How does a small helical protein hold on to a surface that is partly oily and partly charged? That is the problem posed by this site on a helix-turn-helix transcriptional regulator from Streptomyces, where prolines and aromatic rings lie among glutamates, arginines and polar loops. Covering nonpolar atoms generally pays, but a polar group that loses its water needs a new partner.

The target's sequence: MDGDDRRRRFGGYLAGLRQGTGLSQRQLAARLCTVSGTHSVTRNEVSRWERGERVPESWLPFLARALGVGPADMEQAAAYARGDQRSRPSSTRRRPGGSPDYREPATGRAL

The starting minibinder, our first working design: MSKKKIKLLKEALKELKKAAKKAEDESRQKLNMIIPLAKWLIEEGEKKNPSPAYVAVLAKYFKRASYAFLEYLKHLPNSKGYDKAAKKLKKVLN

Structure prediction before any mutation:
């Protein structure tokens, strides 16, 4: 519904992907540093992203690579979190994409 | 992605890597955000069947990282060591 809620949903999406790969937040931070050749990602930063404090815009393609998800899928999730709607009705809650339980995380708890 | 753009990316990548070896920490971190994106753009662009959607996503983030670095250089007291990398980046970006 509002930006904070959308960011929290995206943070949950990231956490779900990370947990699905079996990585701790510290391990994901380390993998991002390896993939990027930097030392700038800490566990605390990953935690902030997963709590929805901000969308990690500059890291999205690195996250896709580190978590083994399609970069277009990652971009789509981030666009939704930013409120970049794809010209679709926001209340459908199904999967256009959505659904009552469409194949992405079954969230859509609009308040 | 055109063969010309791939050639420009390869030239930029070479200068970016040279600059990163000599860079101070903050500059090196900014360069290292560009370098993998350039590599992935080249890799995808050279595939038999590149994904246009993936190229578009990588190009978006490559531009974002590149413009951030170029803006950072404007405020760096001594940016002379980055002149070649900046020039090649600007050619890729137009």
């Amino acid at each position: 519904m509002d930006g904070d809620d959308r960011r929290r949903r995206f943070g949950g999406y990231l956490a779900g992907l990370r947990q699905g790969t079996g990585l701790s937040q510290r391990q994901l931070a380390a993998r991002l540093c390896t993939v990027s050749g930097t030392h700038s990602v800490t566990r605390n930063e990953v935690s902030r992203w997963e709590r929805g404090e901000r969308v990690p815009e500059s890291w999205l393609p690195f996250l896709a690579r580190a978590l083994g998800v399609g970069p277009a899928d990652m971009e789509q999730a981030a666009a939704y979190a930013r409120g970049d709607q794809r010209s679709r009705p926001s209340s459908t809650r199904r999967r256009p994409g959505g659904s009552p339980d469409y194949r992405e995380p079954a969230t859509g708890r609009a308040l | 992605m055109s063969k010309k753009k791939i050639k420009l990316l390869k030239e930029a990548l070479k200068e970016l890597k040279k600059a990163a070896k000599k860079a101070e920490d903050e500059s090196r971190q900014k360069l290292n955000m560009i370098i993998p994106l350039a590599k992935w753009l080249i890799e995808e662009g050279e595939k038999k069947n590149p994904s246009p959607a993936y190229v578009a996503v990588l190009a978006k983030y490559f531009k974002r990282a590149s413009y951030a670095f170029l803006e950072y250089l404007k405020h760096l007291p001594n940016s002379k060591g980055y002149d070649k990398a900046a020039k090649k980046l600007k050619k890729v970006l137009n």

Every structure and every change in binding described here is a computational prediction, not a measurement.

We begin with Leu9→Val + Trp40→Phe. The binder's Leu9, in helix 1, has no steady target contact, while its Trp40, in helix 2, rests against target Val35, Pro61, Phe62 and Arg65. What is the expected binding outcome? Probably greatly diminished binding. The variant cannot be placed on the target with confidence. Either a smaller ring at the interface or disturbed packing within the binder could contribute, and this pair cannot tell us which. We keep the starting design.

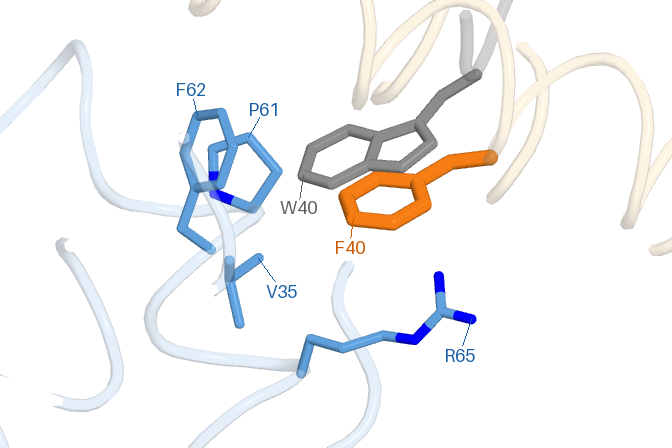
Trp40→Phe beside target Val35, Pro61, Phe62 and Arg65, with the old side chain gray, the new one orange and target residues blue. The close-ups each come from a single predicted structure, whose polar contacts are dashed; the text goes by what most predictions agree on, which may be fewer bonds.

Now take Trp40→Gln + Lys60→Gln, which replaces the same tryptophan and a helix 3 lysine that forms a salt bridge with target Glu75, close to the like charge of Arg82. What verdict would you give it? Unfavourable; predicted binding goes far down. Again no reliable complex emerges. Giving up a broad nonpolar surface and a charge pair together may be too costly.

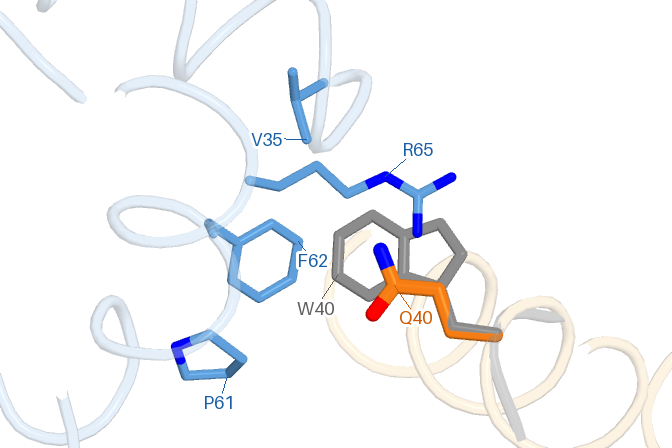
Trp40→Gln, laid onto the earlier pose, with target Val35, Pro61, Phe62 and Arg65.

Gly45→Ala + Asn78→Asp alters helix 2 and a binder loop, at positions with no steady target contact. Is this a stronger or weaker binder than the working design? Much stronger, by prediction. Neither new residue engages the target, yet the binder shifts: its Gln29 gains a hydrogen bond to target Ser40, and its Tyr54 now meets target Gly70 and Ala72. Alanine favours a helix more than glycine does, so a steadier helix 2 is plausible, though the aspartate may matter too. Both mutations enter the working design.

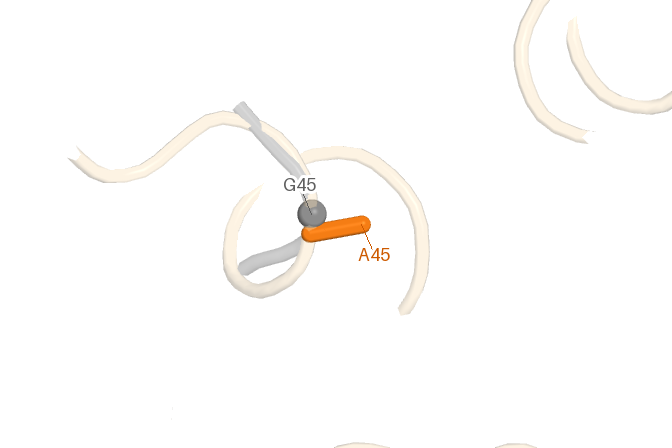
Gly45→Ala, with the old binder laid onto the new pose and no target residue near enough to draw.

In this design, binder Trp40 touches target Val35, Phe62 and Arg65, and Tyr54, in helix 3, covers target Gly70, Pro71 and Ala72. Does Trp40→Asp + Tyr54→Asp bind more tightly? No, it is predicted to bind less tightly. Asp40 forms a salt bridge with target Arg65, and Asp54 keeps Pro71 while hydrogen bonding to the Ala72 backbone. But position 40 leaves Val35 and Phe62, and the shifted binder loses hydrogen bonds to target Ser40 and Gly37. The new polar contacts probably fail to repay those losses, and neither mutation is kept.

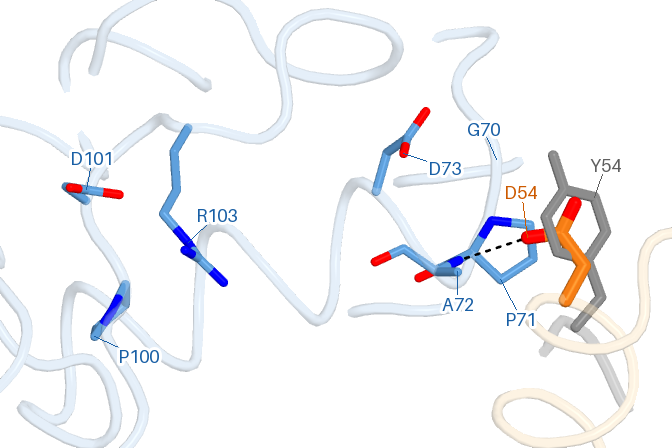
Tyr54→Asp among target residues including Gly70, Pro71 and Ala72.

Binder Ala59, in helix 3, and Val92, in helix 4, both lean on target Leu111. What should we expect of Ala59→Pro + Val92→Leu? Probably much weaker binding. The binder sits differently, and neither new residue keeps a steady target contact. Proline lacks the backbone hydrogen a helix relies on, which makes it the natural suspect, although the larger leucine could also upset packing.

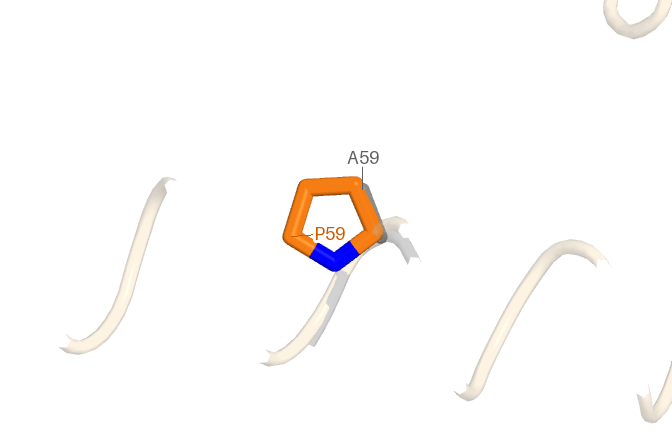
Ala59→Pro, with the old binder laid onto the new pose and no target residue within drawing range.

Consider Leu37→Phe + Lys63→Tyr. Leu37, in helix 2, lies against target Pro61 and Phe62, while Lys63, in helix 3, only grazes target Leu111. Your verdict? Unfavourable; computed binding falls steeply. There is no trustworthy bound structure to inspect. A rigid ring may fit poorly where leucine sat, but the tyrosine cannot be cleared.

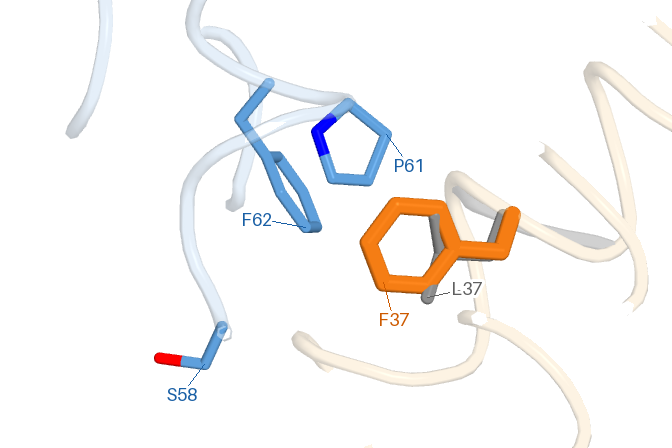
Leu37→Phe, laid onto the earlier pose, with target Ser58, Pro61 and Phe62.

Pro36→Ser + Leu58→Lys replaces a helix 2 proline touching target Ser36 and Phe62, and a helix 3 leucine touching target Pro71. Stronger or weaker than the working design? Weaker, the prediction says. The new serine hydrogen bonds to target Arg65 and the Val35 backbone, and the lysine still reaches Pro71. As the binder shifts, however, its Glu43 loses a salt bridge to Arg65 and its Trp40 leaves Phe62. The serine may be competing for the arginine, or the lysine's charge may suit a nonpolar spot poorly.

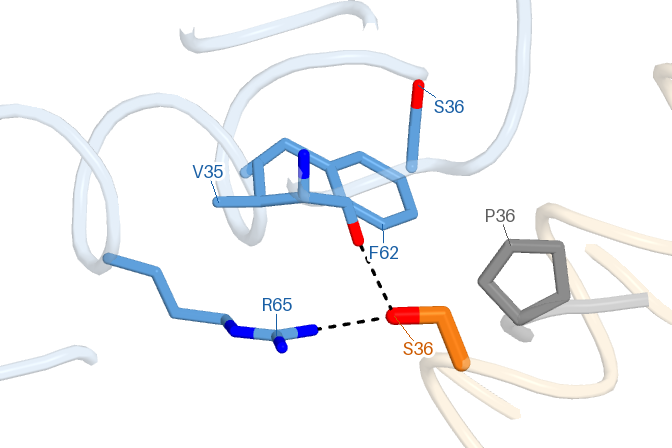
Binder Pro36→Ser with target Val35, Ser36, Phe62 and Arg65.

Pro36→Ala + Tyr54→Asn changes that same proline and the tyrosine lying across target Gly70, Pro71 and Ala72. Does it bind more tightly than the working design? Yes, it is predicted to. Ala36 only brushes target Val35, Ser36 and Phe62, while Asn54 keeps Pro71 and hydrogen bonds to the Ala72 backbone. The binder resettles, with its Gln29 trading target Ser40 for the His39 backbone and its Asp25 also bonding to His39. Alanine may make helix 2 more regular, and asparagine offers the contacts aspartate made without the charge. We cannot divide the credit, and both join the working design.

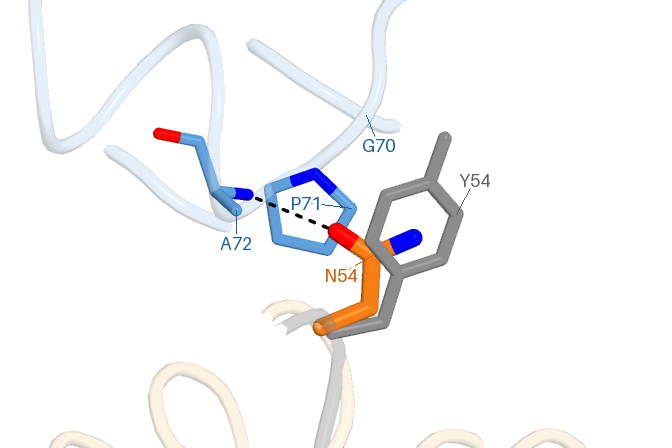
Tyr54→Asn, with the old binder laid onto the new pose, beside target Gly70, Pro71 and Ala72.

Next comes Ala36→Glu + Glu43→Asp, both in helix 2. The alanine makes those glancing contacts, and Glu43 pairs with target Arg65. What outcome do you expect? Probably unchanged binding, so the working design stands. Glu36 touches target Ser36, and the shorter Asp43 loses the salt bridge. New links from binder Tyr61 to target Arg82 and from binder Arg64 to target Glu57 may compensate.

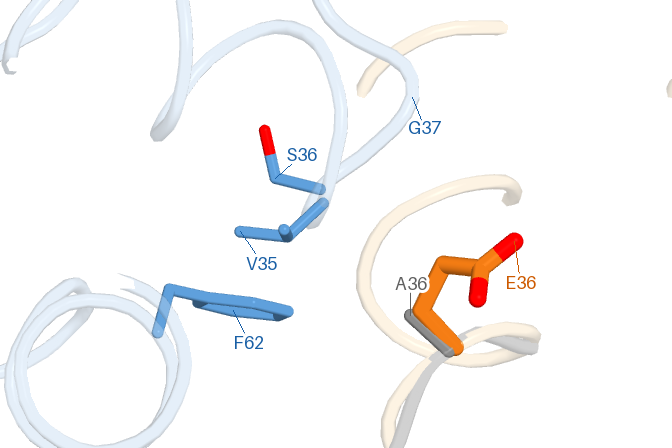
Binder Ala36→Glu with target Val35, Ser36, Gly37 and Phe62.

On helix 2, Gln29 lies against target Thr38 and His39, hydrogen bonding to the histidine's side chain and backbone, and Leu37 covers target Pro61 and Phe62. How would you judge Gln29→Asn + Leu37→Gln? Neutral; predicted binding is about flat, and neither is adopted. Asn29 reaches only Thr38, and binder Asp25 also lets go of His39, while Gln37 keeps both of leucine's partners. The His39 bonds appear dispensable, and fit at position 37 may matter more than oiliness.

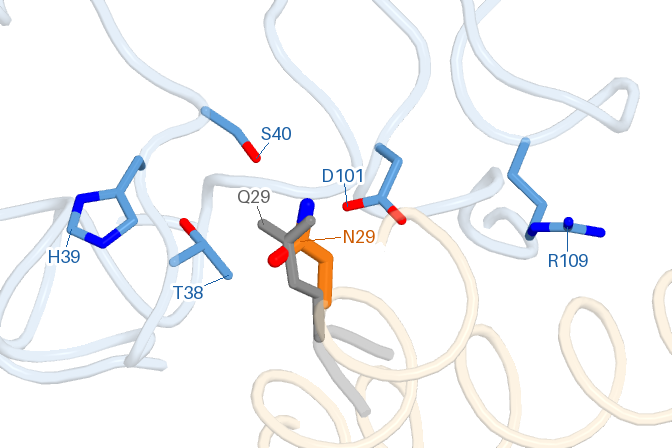
Gln29→Asn among target residues including Thr38, His39 and Ser40.

Ala36→Thr + Arg64→Lys alters two light contacts: the alanine near target Val35, Ser36 and Phe62, and a helix 3 arginine skimming target Glu57. Is it stronger or weaker? Neither; it is modelled about on par with the working design, which we keep. Thr36 hydrogen bonds to the Val35 backbone and touches Phe62, but Lys64 has no steady partner and binder Trp40 slips off target Pro61. Small gains and losses seem to cancel.

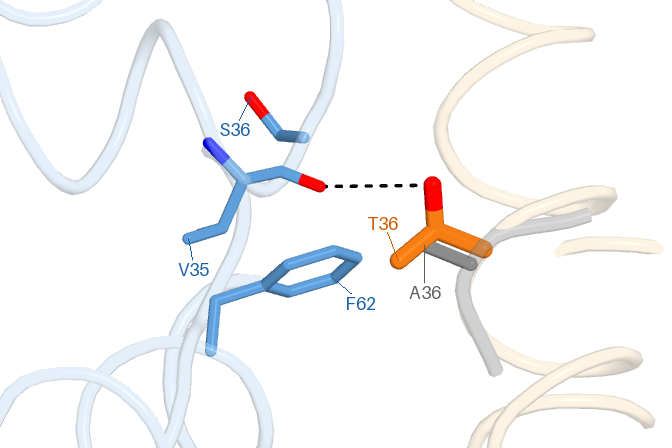
Binder Ala36→Thr with target Val35, Ser36 and Phe62.

Lys30, in helix 2, touches target Leu111. Tyr61, in helix 3, sits against target Leu60, Pro61 and Glu75 and hydrogen bonds to that glutamate. Does Lys30→Phe + Tyr61→Asn hold the target more tightly? No, it is expected to bind far less tightly. No dependable placement is found. Asparagine is probably too short to do tyrosine's combined nonpolar and polar job, though Phe30 may share the blame.

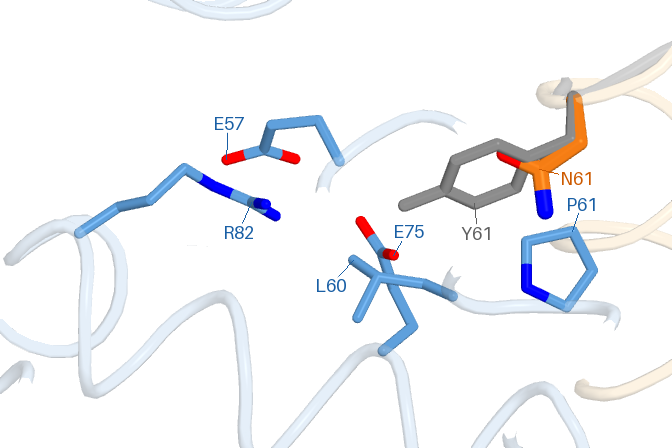
Tyr61→Asn, laid onto the earlier pose, near target residues including Leu60, Pro61 and Glu75.

In the working design, Trp40 contacts target Pro61 and Arg65, and Arg64 just reaches target Glu57. What is the likely outcome of Trp40→Phe + Arg64→Lys? Probably about the same binding, so nothing is carried forward. Phe40 meets target Phe62 and Arg65, Lys64 finds target Tyr102 and the Pro100 backbone, and binder Gln29 regains its bond to target Ser40. Phenylalanine can apparently serve here, so the earlier loss with it may reflect Leu9→Val or a less forgiving starting design.

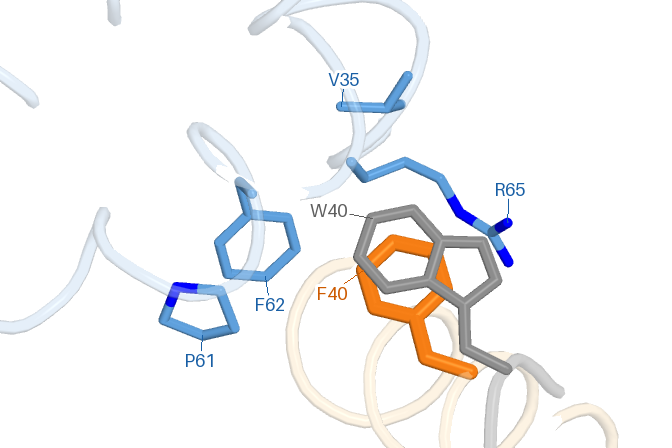
Trp40→Phe with target Val35, Pro61, Phe62 and Arg65.

Gln29→Thr + Tyr61→Ile replaces the glutamine at target Thr38 and His39 and the tyrosine at target Leu60, Pro61 and Glu75. What verdict does it earn? Unfavourable; predicted binding drops a long way. Thr29 retains only Thr38, and Ile61 only Pro61. Binder Asp25 leaves His39, and binder Lys60 loses its salt bridge to Glu75. Since losing His39 was tolerated before, removing the tyrosine is the likelier cause.

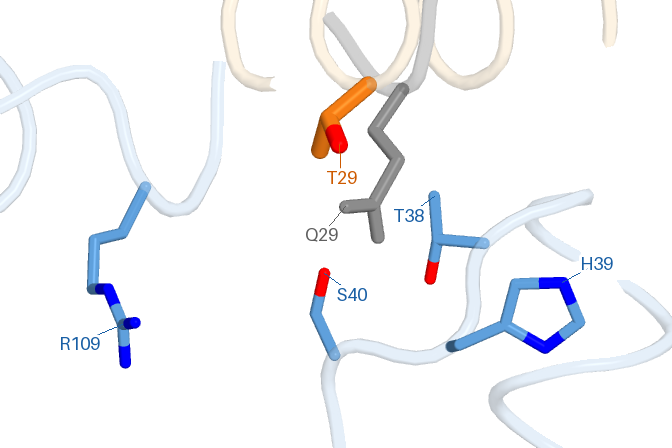
Gln29→Thr with target Thr38, His39, Ser40 and Arg109.

Glu24→Asp + Trp40→Met changes a binder loop residue with no steady target contact and the tryptophan on target Pro61 and Arg65. Stronger or weaker? Neither; computed binding is roughly level, and the working design stays. Asp24 likewise finds no partner, while Met40 settles against target Phe62 and Arg65. A flexible nonpolar chain seems able to stand in for the ring.

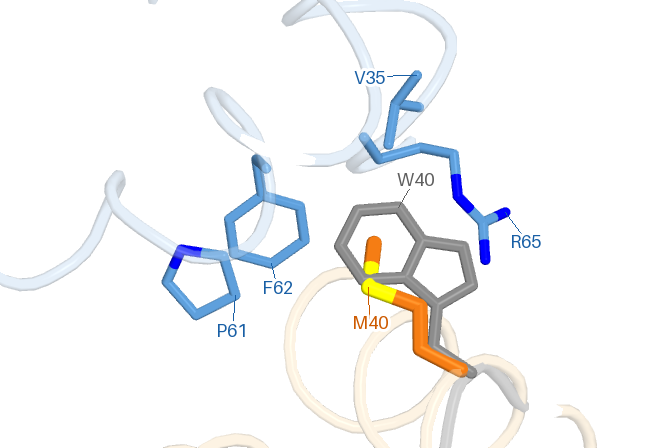
Trp40→Met, with the old binder laid onto the new pose, beside target Val35, Pro61, Phe62 and Arg65.

Take Ala36→Leu + Val57→Ser. The alanine lightly touches target Val35, Ser36 and Phe62, and Val57, in helix 3, nestles against target Pro71, Ala72 and Glu75. Does this design bind more tightly? No, much less tightly, by prediction. Leu36 contacts Val35 and Phe62, and Ser57 hydrogen bonds to Glu75 and the Pro71 backbone, but the binder shifts and loses bonds to target His39. These contacts alone do not explain so large a drop. Leucine's bulk may displace helix 2, or serine may be a poor substitute for valine's nonpolar surface.

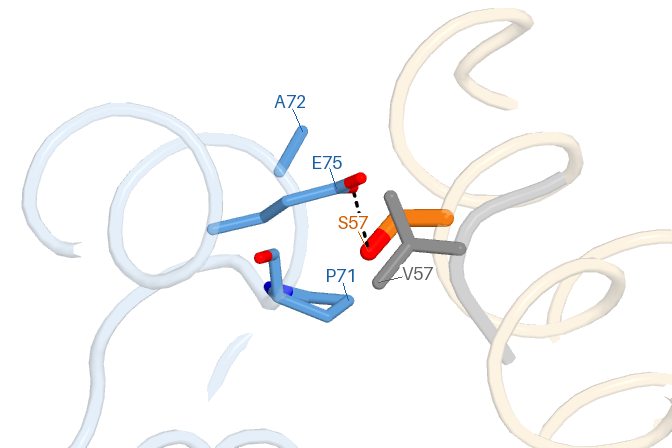
Val57→Ser with target Pro71, Ala72 and Glu75.

The best design overall therefore carries Pro36→Ala + Gly45→Ala + Tyr54→Asn + Asn78→Asp. It is predicted to bind far better than the start, with a confidently modelled interface.

Its sequence: MSKKKIKLLKEALKELKKAAKKAEDESRQKLNMIIALAKWLIEEAEKKNPSPANVAVLAKYFKRASYAFLEYLKHLPDSKGYDKAAKKLKKVLN

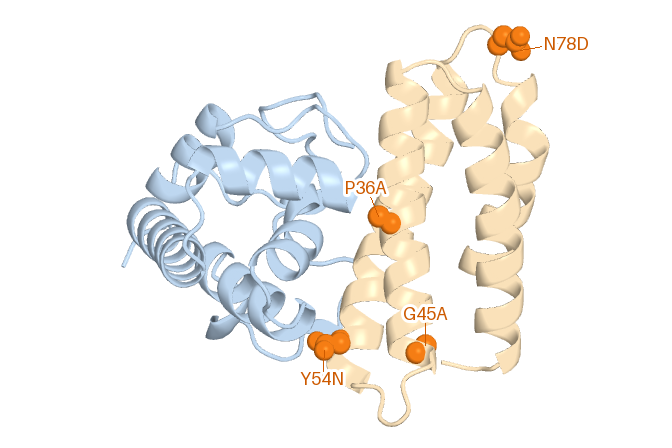
The final complex, with the target pale blue, the binder pale orange and side chains that differ from the start as orange spheres.

So what does this target want? The predictions favour two binder helices presenting a nonpolar centre with polar edges. On helix 2, Met33, Leu37 and Trp40 cover the target's Trp59, Pro61 and Phe62 patch. Position 40 does best with a sizeable nonpolar side chain, with phenylalanine or methionine tolerated in the improved design, and position 37 accepts leucine or glutamine. At the edges, binder Asn32 bonds to the target's Gly37 backbone, while the links from Asp25 and Gln29 to target His39, and from Glu43 to target Arg65, appear negotiable.

On helix 3, the predictions favour Tyr61, which both covers target Leu60 and Pro61 and bonds to Glu75, with Lys60 supplying a countercharge. Around target Pro71 they favour nonpolar Val57 and Leu58 and a neutral hydrogen bonder at 54. Helix-friendly alanines at binder positions 36 and 45 accompany the gains.

Because the mutations come in pairs, the warnings remain inferences: avoid proline within helix 3, replacing Tyr61, a ring at 37, leucine at 36, and polar residues at 40, 57 or 58. In these predictions, an added hydrogen bond or salt bridge is no assurance that lost packing will be repaid.